The target was a HAD domain-containing protein from an unclassified Dyella.

Target sequence: MTPKWPGLRGHPVLFCDVDGVLHHNQSGTFCWLPEFHSILDACPWLDVVLSTNWRTGSRAFLLQQLDMSRAETSHLAERVRDVTGPELSGRYKRHDEIVAFARSRGVHRFVALDDAPFPPTCEWVFRTNPDEGIGGDRCREALEFIQRLLAPA

Starting minibinder sequence: MSEEQRRAEEEVRESLGENGEEYLEIVLEMFREFGEDLKKAGKDLEALDAAFTKAMNAYQKLAKESKELTYEQLRVIRDGIFSMYSEYKKKA

Predicted starting complex, target first:
């Protein structure tokens, strides 16, 4: 019933938050899924690891929330490979959770979309404003960031 | 009632006290129903997932329909559902 996450397969990884990225703050609306889907469609070489407090939910629940259970979008479900964890503490806990995951799983090429605090020297995070997420022009900017750092030559 | 449900209800009572008062009874009923569904599910992972999905659907409906709940109040409600689910999931 609750199939495990498929795990990594050597592709570049987007560590993707939910709150403040795919919807306003903690609204739960997922209003920017079309933007998220368009990024994944534009980057067929990119896989996703969810870096979110929503990781409490099952894989089936999360794919439903990401609108990846419909026939039109189900091709994207295989792109979502895992979630981070366990939860850490501290000022840069989201950064630290991603680094710990990347080290333990051998992820060498990755970026993050996140509204949480990251060290100012971190070059692999696209920090969103939680009221804007990846909506509007932010979608294009996030896509350009991802392509610049991760696109195959 | 489980310990996480008690905590979640306390947090919601504190958070919804002024601007969210009209929603307080709705949310407490949501938590009560979720708590009963979790208890009935026990260690059955499929039943736990179904209970969680039902509770999250109710939360998301509330978030979409309410004009008065703040993002912080919505966070408190959602985190209550997460913590109640996690408590049972750990035992399964």
């Amino acid at each position: 019933m609750t199939p495990k996450w498929p795990g990594l397969r050597g592709h570049p990884v987007l560590f993707c938050d939910v709150d403040g990225v795919l919807h306003h703050n903690q609204s739960g609306t997922f209003c920017w899924l079309p933007e998220f889907h368009s990024i994944l469609d534009a980057c067929p070489w990119l896989d996703v690891v969810l870096s979110t407090n929503w990781r409490t939910g099952s894989r089936a629940f999360l794919l439903q929330q990401l609108d990846m259970s419909r026939a039109e979008t189900s091709h994207l479900a295989e792109r979502v490979r895992d979630v981070t964890g366990p939860e850490l503490s501290g000022r840069y806990k989201r950064h630290d959770e991603i680094v710990a995951f990347a080290r333990s799983r051998g992820v060498h090429r990755f970026v993050a979309l996140d509204d949480a605090p990251f060290p100012p020297t971190c070059e692999w995070v696209f920090r969103t404003n939680p009221d804007e997420g990846i909506g509007g022009d932010r979608c294009r900017e996030a896509l350009e960031f991802i392509q610049r750092l991760l696109a195959p030559a | 009632m489980s310990e996480e449900q008690r905590r979640a209800e306390e947090e919601v009572r504190e958070s919804l006290g002024e601007n969210g008062e009209e929603y307080l009874e709705i949310v407490l009923e949501m938590f009560r129903e979720f708590g009963e569904d979790l208890k009935k599910a026990g260690k059955d992972l499929e039943a736990l997932d179904a209970a969680f999905t039902k509770a999250m659907n109710a939360y998301q409906k509330l978030a979409k329909e309410s004009k008065e709940l703040t993002y912080e109040q919505l966070r408190v409600i959602r985190d209550g559902i997460f913590s109640m689910y996690s408590e049972y999931k750990k035992k399964a």

Every structure and every effect on binding described here was predicted by computation rather than measured.

The first round introduced R78K in helix 3 of the binder, where Arg78 formed a salt bridge with target Asp19 and lay against target Trp54. The variant was a better predicted binder and became the reference, the design on which further mutations were made and judged. Lys78 kept both interactions and added a hydrogen bond to target Gln26, which binder Tyr71 now also contacted. Lysine's compact charged tip probably suited this site better than arginine's broad guanidinium group.

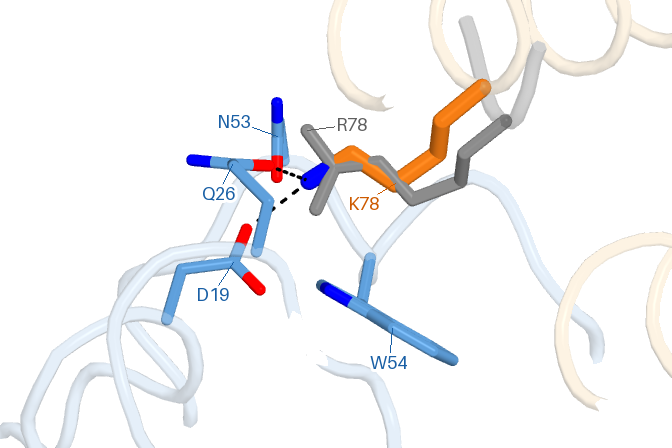
R78K beside target Asp19, Gln26, Asn53 and Trp54, with the old side chain in gray, the new one in orange and target residues in blue. Each close-up shows one of several predicted models, with close polar atoms joined by dashes; only those that persist from model to model count as bonds in the text.

Round 2 combined Y71Q and S86A in helix 3. Tyr71 rested against target Asn25, Gln26 and Ser27, while Ser86 only grazed target Thr56. The modelled interface improved, and both mutations were carried forward. Gln71 gave up the Ser27 contact but hydrogen-bonded to the backbone of Gln26, and Ala86 remained peripheral. An amide may suit this polar loop, and alanine generally favors a helix, but their contributions were not separated.

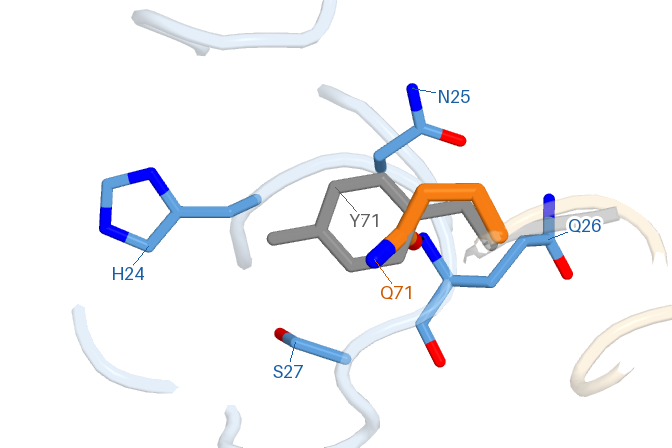
Y71Q beside target His24, Asn25, Gln26 and Ser27.

In round 3, K78P replaced the lysine that engaged target Asp19, Gln26 and Trp54. The variant was predicted to bind far worse than the reference and could not be placed reliably on the target. Proline cannot form the salt bridge and lacks the backbone amide hydrogen a helix relies on, so both charge pairing and local structure probably suffered.

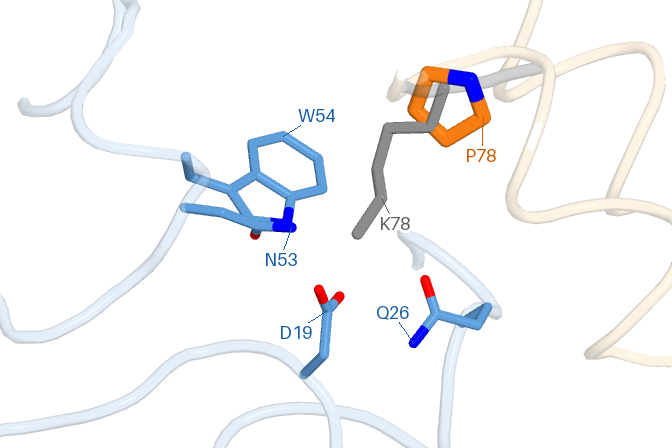
K78P overlaid on the reference pose, with target Asp19, Gln26, Asn53 and Trp54.

Round 4 paired Q71A with K78R. Gln71 contacted target Asn25 and Gln26, bonding to the latter's backbone, and Lys78 engaged target Asp19, Gln26 and Trp54. This pair underperformed in silico by a wide margin. Ala71 hardly reached the loop, Arg78 kept the salt bridge without the hydrogen bond to Gln26, and binder Phe82 lost contact with target Asn53 and Thr56. Weaker anchoring at Gln26, through either mutation, was a plausible cause.

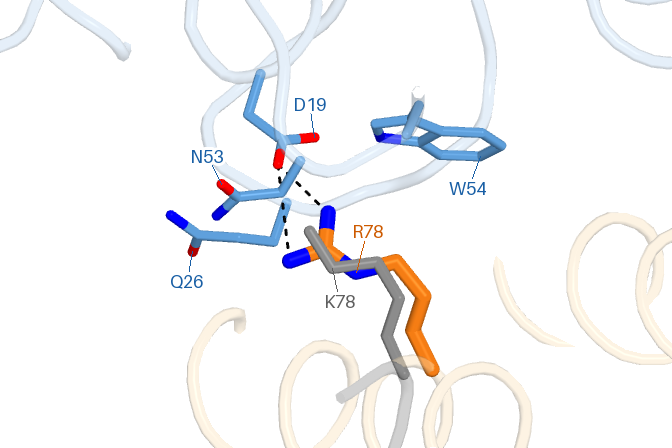
K78R with target Asp19, Gln26, Asn53 and Trp54.

Round 5 made M56E in helix 2 and L74R in helix 3. Binder Met56 lay against target Trp54 and Phe61, whereas Leu74 just brushed target Gln26. The result was a much poorer predicted binder, with no dependable binding geometry. Placing a carboxylate against aromatic rings probably carried a desolvation cost, although the arginine may also have contributed.

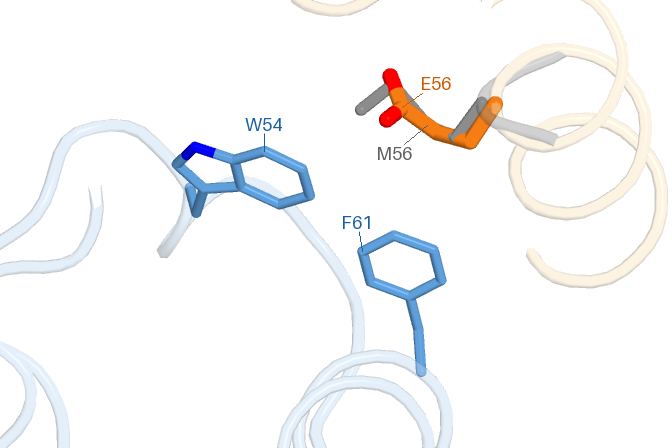
M56E superimposed on the reference pose, with target Trp54 and Phe61.

Round 6 tested F52L in helix 2, where Phe52 contacted target Gly57 and Phe61. The variant outperformed the reference in silico and replaced it. Leu52 retained the Phe61 contact, and binder Gln60, Phe82 and Tyr85 gained contacts with target Thr29, Phe61 and Gly57, respectively. In exchange, Gln60 lost its hydrogen bond to target Gln65, and binder Thr53 and Gln71 no longer packed against target Phe61 and Gln26. A smaller but still hydrophobic side chain may have let the helices settle more favorably.

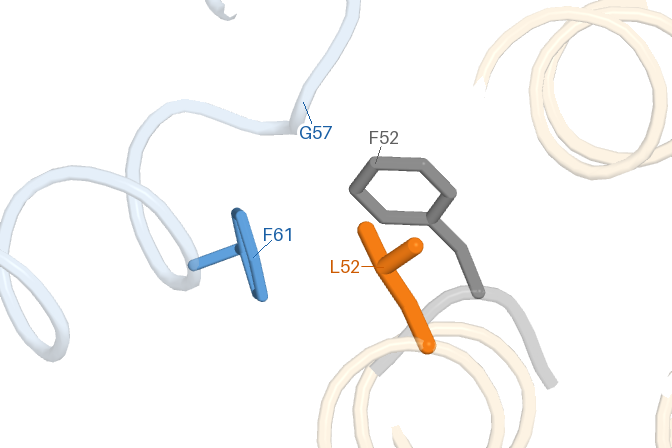
F52L next to target Gly57 and Phe61.

Round 7 introduced E11A in helix 1, at a glutamate with no persistent contact with the target. Predicted binding was essentially unchanged, and the mutation was not kept. Ala11 also lay away from the interface, which probably explained the tolerance, although binder Leu74 gained a contact with target Gln26.

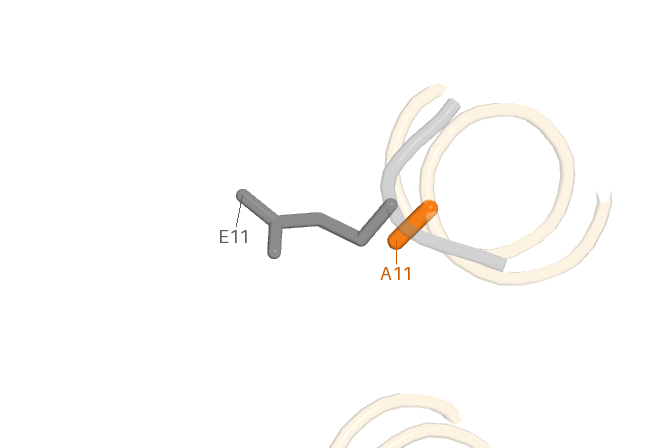
E11A, with no target residue near enough to be drawn.

In round 8, L52S was combined with D79S. Leu52 sat against target Phe61, while Asp79 in helix 3 had no regular partner on the target. The modelled interface deteriorated sharply, and no reliable pose emerged. A small polar serine would cover Phe61 poorly, which made position 52 the likelier cause, but an effect of Ser79 on its helix could not be excluded.

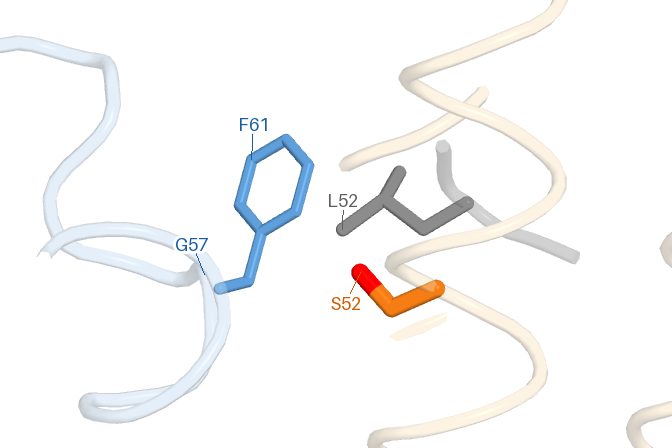
L52S next to target Gly57 and Phe61.

Round 9 made L45K in helix 2, where Leu45 lightly touched target Ser58. The variant was predicted to bind worse. Lys45 only skimmed target Thr2, and binder Gln71 regained its packing against target Gln26. The new charge formed no salt bridge with the target, but these small contact changes did not clearly explain the result.

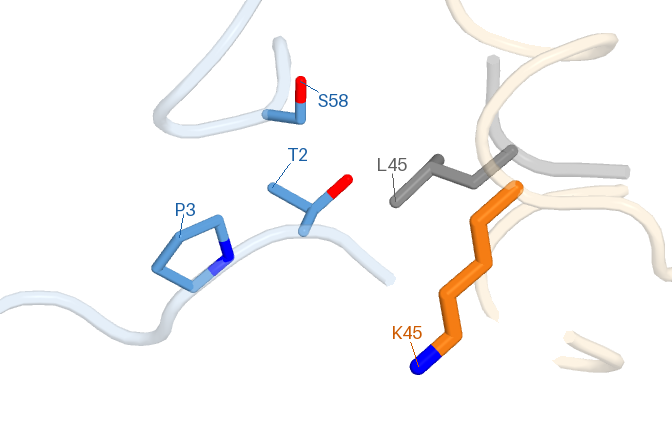
L45K with target Thr2, Pro3 and Ser58.

Round 10 brought together L52Q and F82V. Leu52 contacted target Phe61, and Phe82 in helix 3 spanned target Trp54, Thr56 and Phe61. This design fell far below the reference in silico, and its position on the target was uncertain. One mutation added polarity and the other removed bulk, so together they probably left the aromatic patch poorly covered.

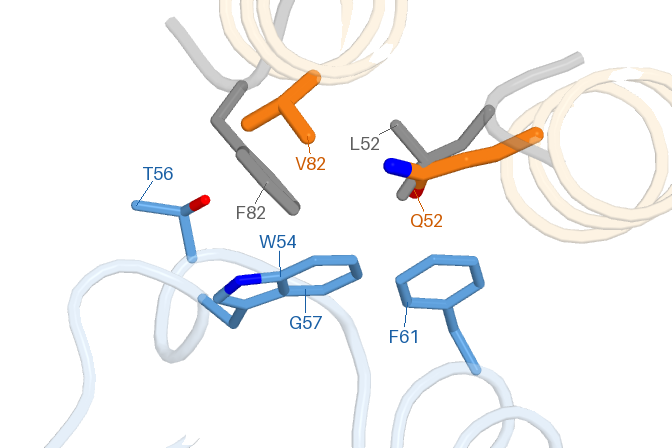
F82V and L52Q with target Trp54, Thr56, Gly57 and Phe61.

Round 11 applied K78R alone, at the lysine contacting target Asp19, Gln26 and Trp54. It gave a poorer predicted binder. Arg78 reproduced the lysine's interactions, including the hydrogen bond to Gln26, but binder Gln60 lost its contact with target Thr29. That hydrogen bond therefore could not by itself explain the preference for lysine, and the bulkier arginine may instead have subtly changed how the binder sat.

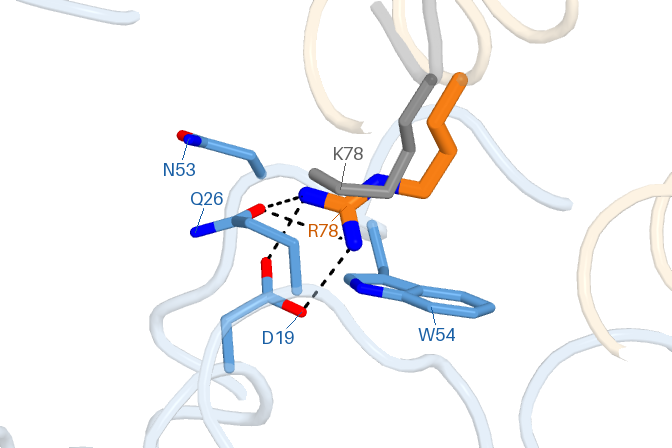
K78R among target Asp19, Gln26, Asn53 and Trp54.

In round 12, T53Y replaced a helix 2 threonine in marginal contact with target Phe61 and Gln65. The variant underperformed in silico. Tyr53 reached target Gln64, while binder Tyr85 lost its hydrogen bond to the backbone of target Ser58. Accommodating a large ring here may have cost a more useful interaction elsewhere.

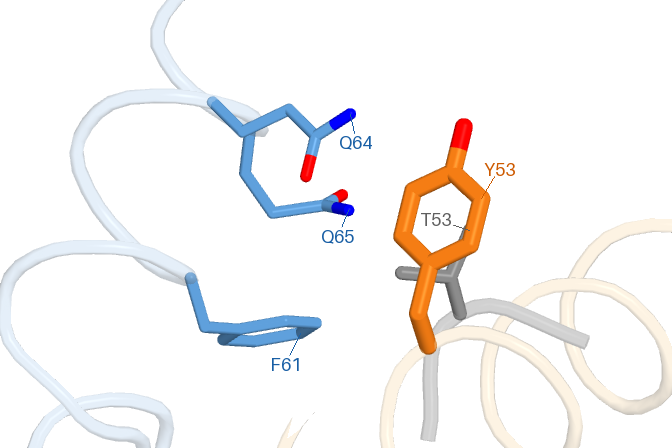
T53Y beside target Phe61, Gln64 and Gln65.

Round 13 tested Y85S in helix 3. Tyr85 lay along target Thr56 and Gly57 and hydrogen-bonded to the backbone of target Ser58. Predicted binding was far worse. Ser85 scarcely reached Thr56, binder Gln60 lost target Thr29, and binder Phe82 exchanged target Phe61 for Asn53. Serine retained a hydroxyl but apparently lacked the length to deliver it and the surface to cover the loop.

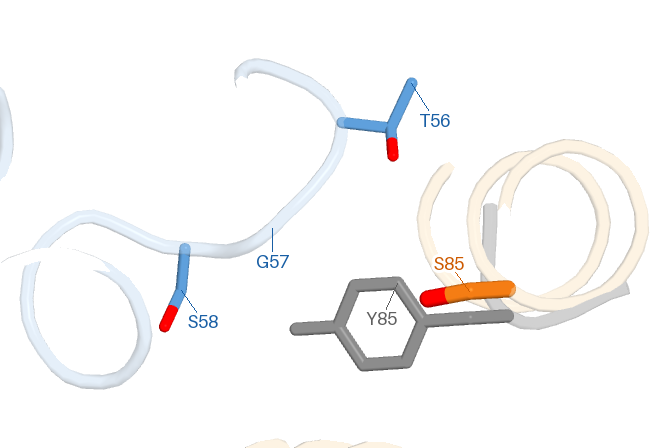
Y85S alongside target Thr56, Gly57 and Ser58.

Round 14 introduced L52Y and Q71Y. Leu52 rested on target Phe61, and Gln71 touched target Asn25 while bonding to the backbone of target Gln26. The variant was a far poorer predicted binder, for which no trustworthy complex was obtained. Both positions had held aromatic residues in the starting design, so bulk alone was an incomplete explanation, and the hydroxyl of Tyr52 may have been an added burden near Phe61.

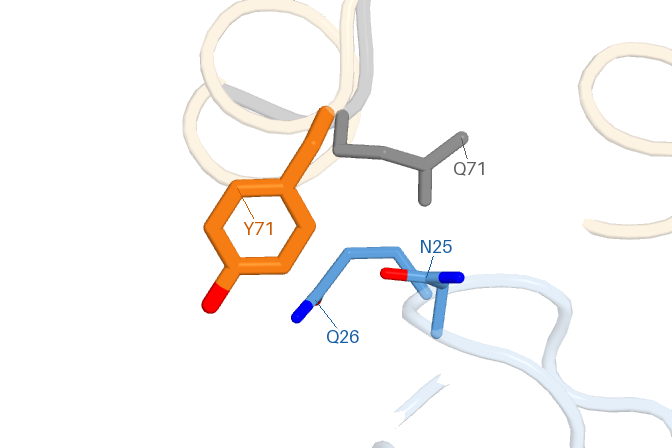
Q71Y overlaid on the reference pose, with target Asn25 and Gln26.

Round 15 combined Y59H in helix 2 with R75K in helix 3. Both original residues lay against target Gln26, and Tyr59 also hydrogen-bonded to its backbone. The pair was predicted to bind better and entered the reference. His59 kept only a glancing contact with Gln26, without the hydrogen bond, while Lys75 stayed against that residue. These contacts did not explain the gain. Smaller side chains may have eased crowding around the loop, but neither mutation was tested alone.

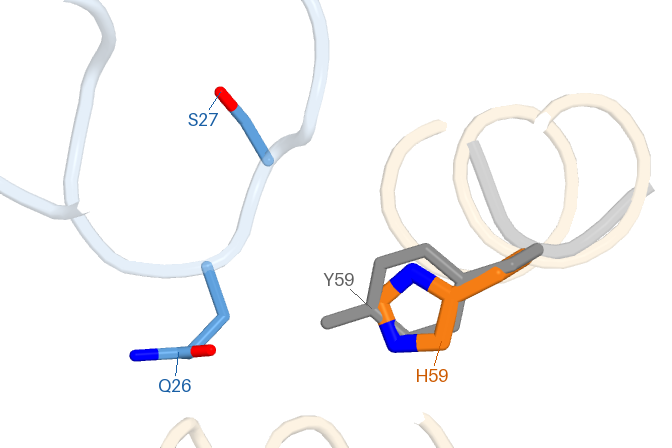
Y59H near target Gln26 and Ser27.

Round 16 made Y85H and K89S in helix 3. Tyr85 engaged the target loop from Thr56 to Ser58, and Lys89 hydrogen-bonded to the backbone of target Thr56. The modelled interface deteriorated. His85 now bonded to that backbone, while Ser89 made little contact. Binder Ala86 took over from Phe82 in packing against Thr56, Phe82 picked up target Asn53, and binder Gln60 lost its hydrogen bond to target Gly28 and its contact with Thr29. The shorter side chains may have drawn this end of the helix inward at the expense of contacts elsewhere.

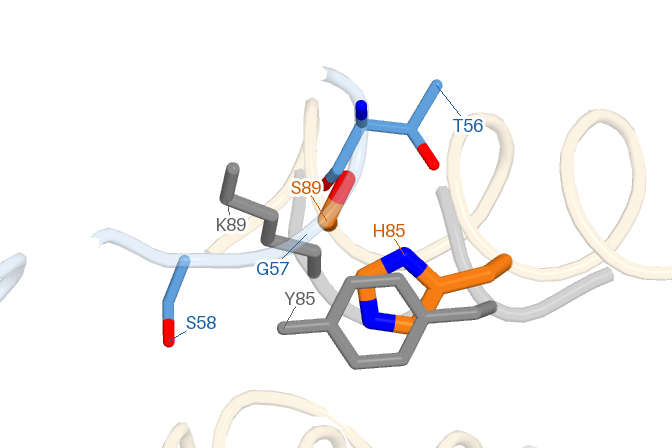
Y85H and K89S with target Thr56, Gly57 and Ser58.

In round 17, F82A replaced the binder residue that contacted target Trp54, Thr56 and Phe61. The variant underperformed heavily in silico. Ala82 made no lasting contact with the target, and the binder adopted a different pose. Because this mutation stood alone, it suggested that the phenyl ring helped fix the binder's orientation.

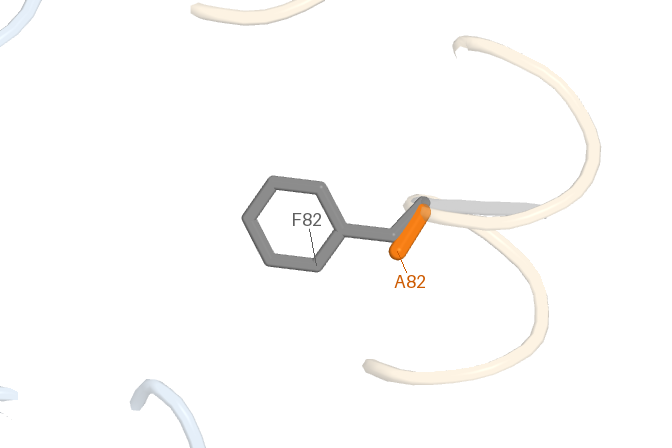
F82A, with the reference binder overlaid on the variant's pose and no target residue close enough to draw.

Round 18 tested F82T, again at the ring lying against target Trp54, Thr56 and Phe61. This variant too was predicted to bind far worse. Thr82 had no stable contact with the target, and the pose shifted. Binder Thr53 gained target Gln64 and binder Met56 gained target Gly28 and Phe61, but binder Gln60 lost its packing against Gly28, and binder Gln71 lost target Asn25 and its bond to Gln26. Threonine, like alanine, seemed too small to span the patch.

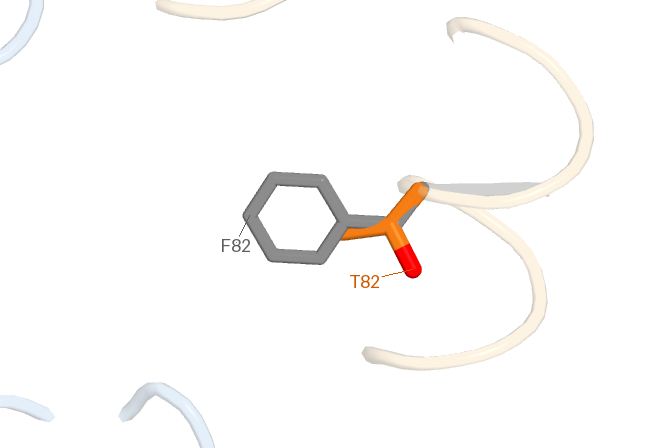
F82T, with the reference binder superimposed on the variant's pose and no target residue within drawing range.

The best design overall was the reference established in round 15, which carried F52L, Y59H, Y71Q, R75K, R78K and S86A. It was a far better predicted binder than the starting design, and its interface was modelled with confidence.

Final sequence: MSEEQRRAEEEVRESLGENGEEYLEIVLEMFREFGEDLKKAGKDLEALDAALTKAMNAHQKLAKESKELTQEQLKVIKDGIFSMYAEYKKKA

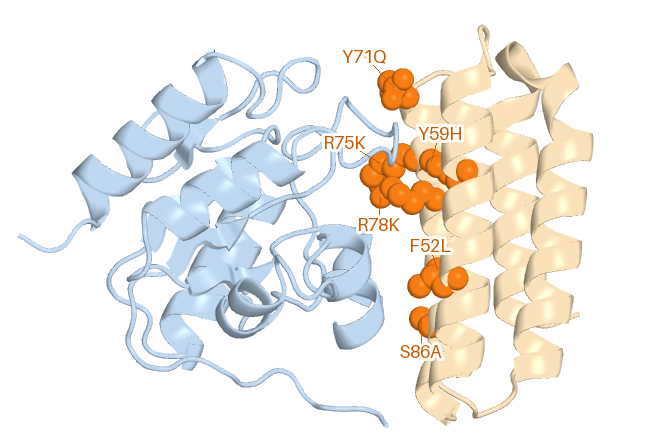
The whole final complex, with the target in pale blue, the binder in pale orange and side chains that differ from the start as orange spheres.

The predictions favored a binder that covered target Trp54 and Phe61 with well-fitted hydrophobic side chains: phenylalanine at position 82, leucine in preference to phenylalanine at 52 and, on less direct evidence, methionine at 56. They also favored tyrosine at 85, long enough to lie along target Thr56 and Gly57 and bond to the Ser58 backbone, and lysine over arginine at 78, opposite target Asp19. Polar contacts surrounded this core. Binder Gln60, Gln71 and Lys89 bonded to the backbones of target Gly28, Gln26 and Thr56, respectively, and binder Asp49 bonded to target Ser58. Binder Leu74 and Lys75 lay against Gln26, although Lys75 was supported only jointly with His59, as was Gln71 with Ala86.

The predictions disfavored small side chains at binder positions 82 and 85, proline at 78, lysine at 45 and tyrosine at 53. Every paired mutation that put a polar or charged group at 52 or 56 also fared much worse in silico. New peripheral contacts did not make up for disturbing the hydrophobic core or the hydrogen bonds to the target's loops.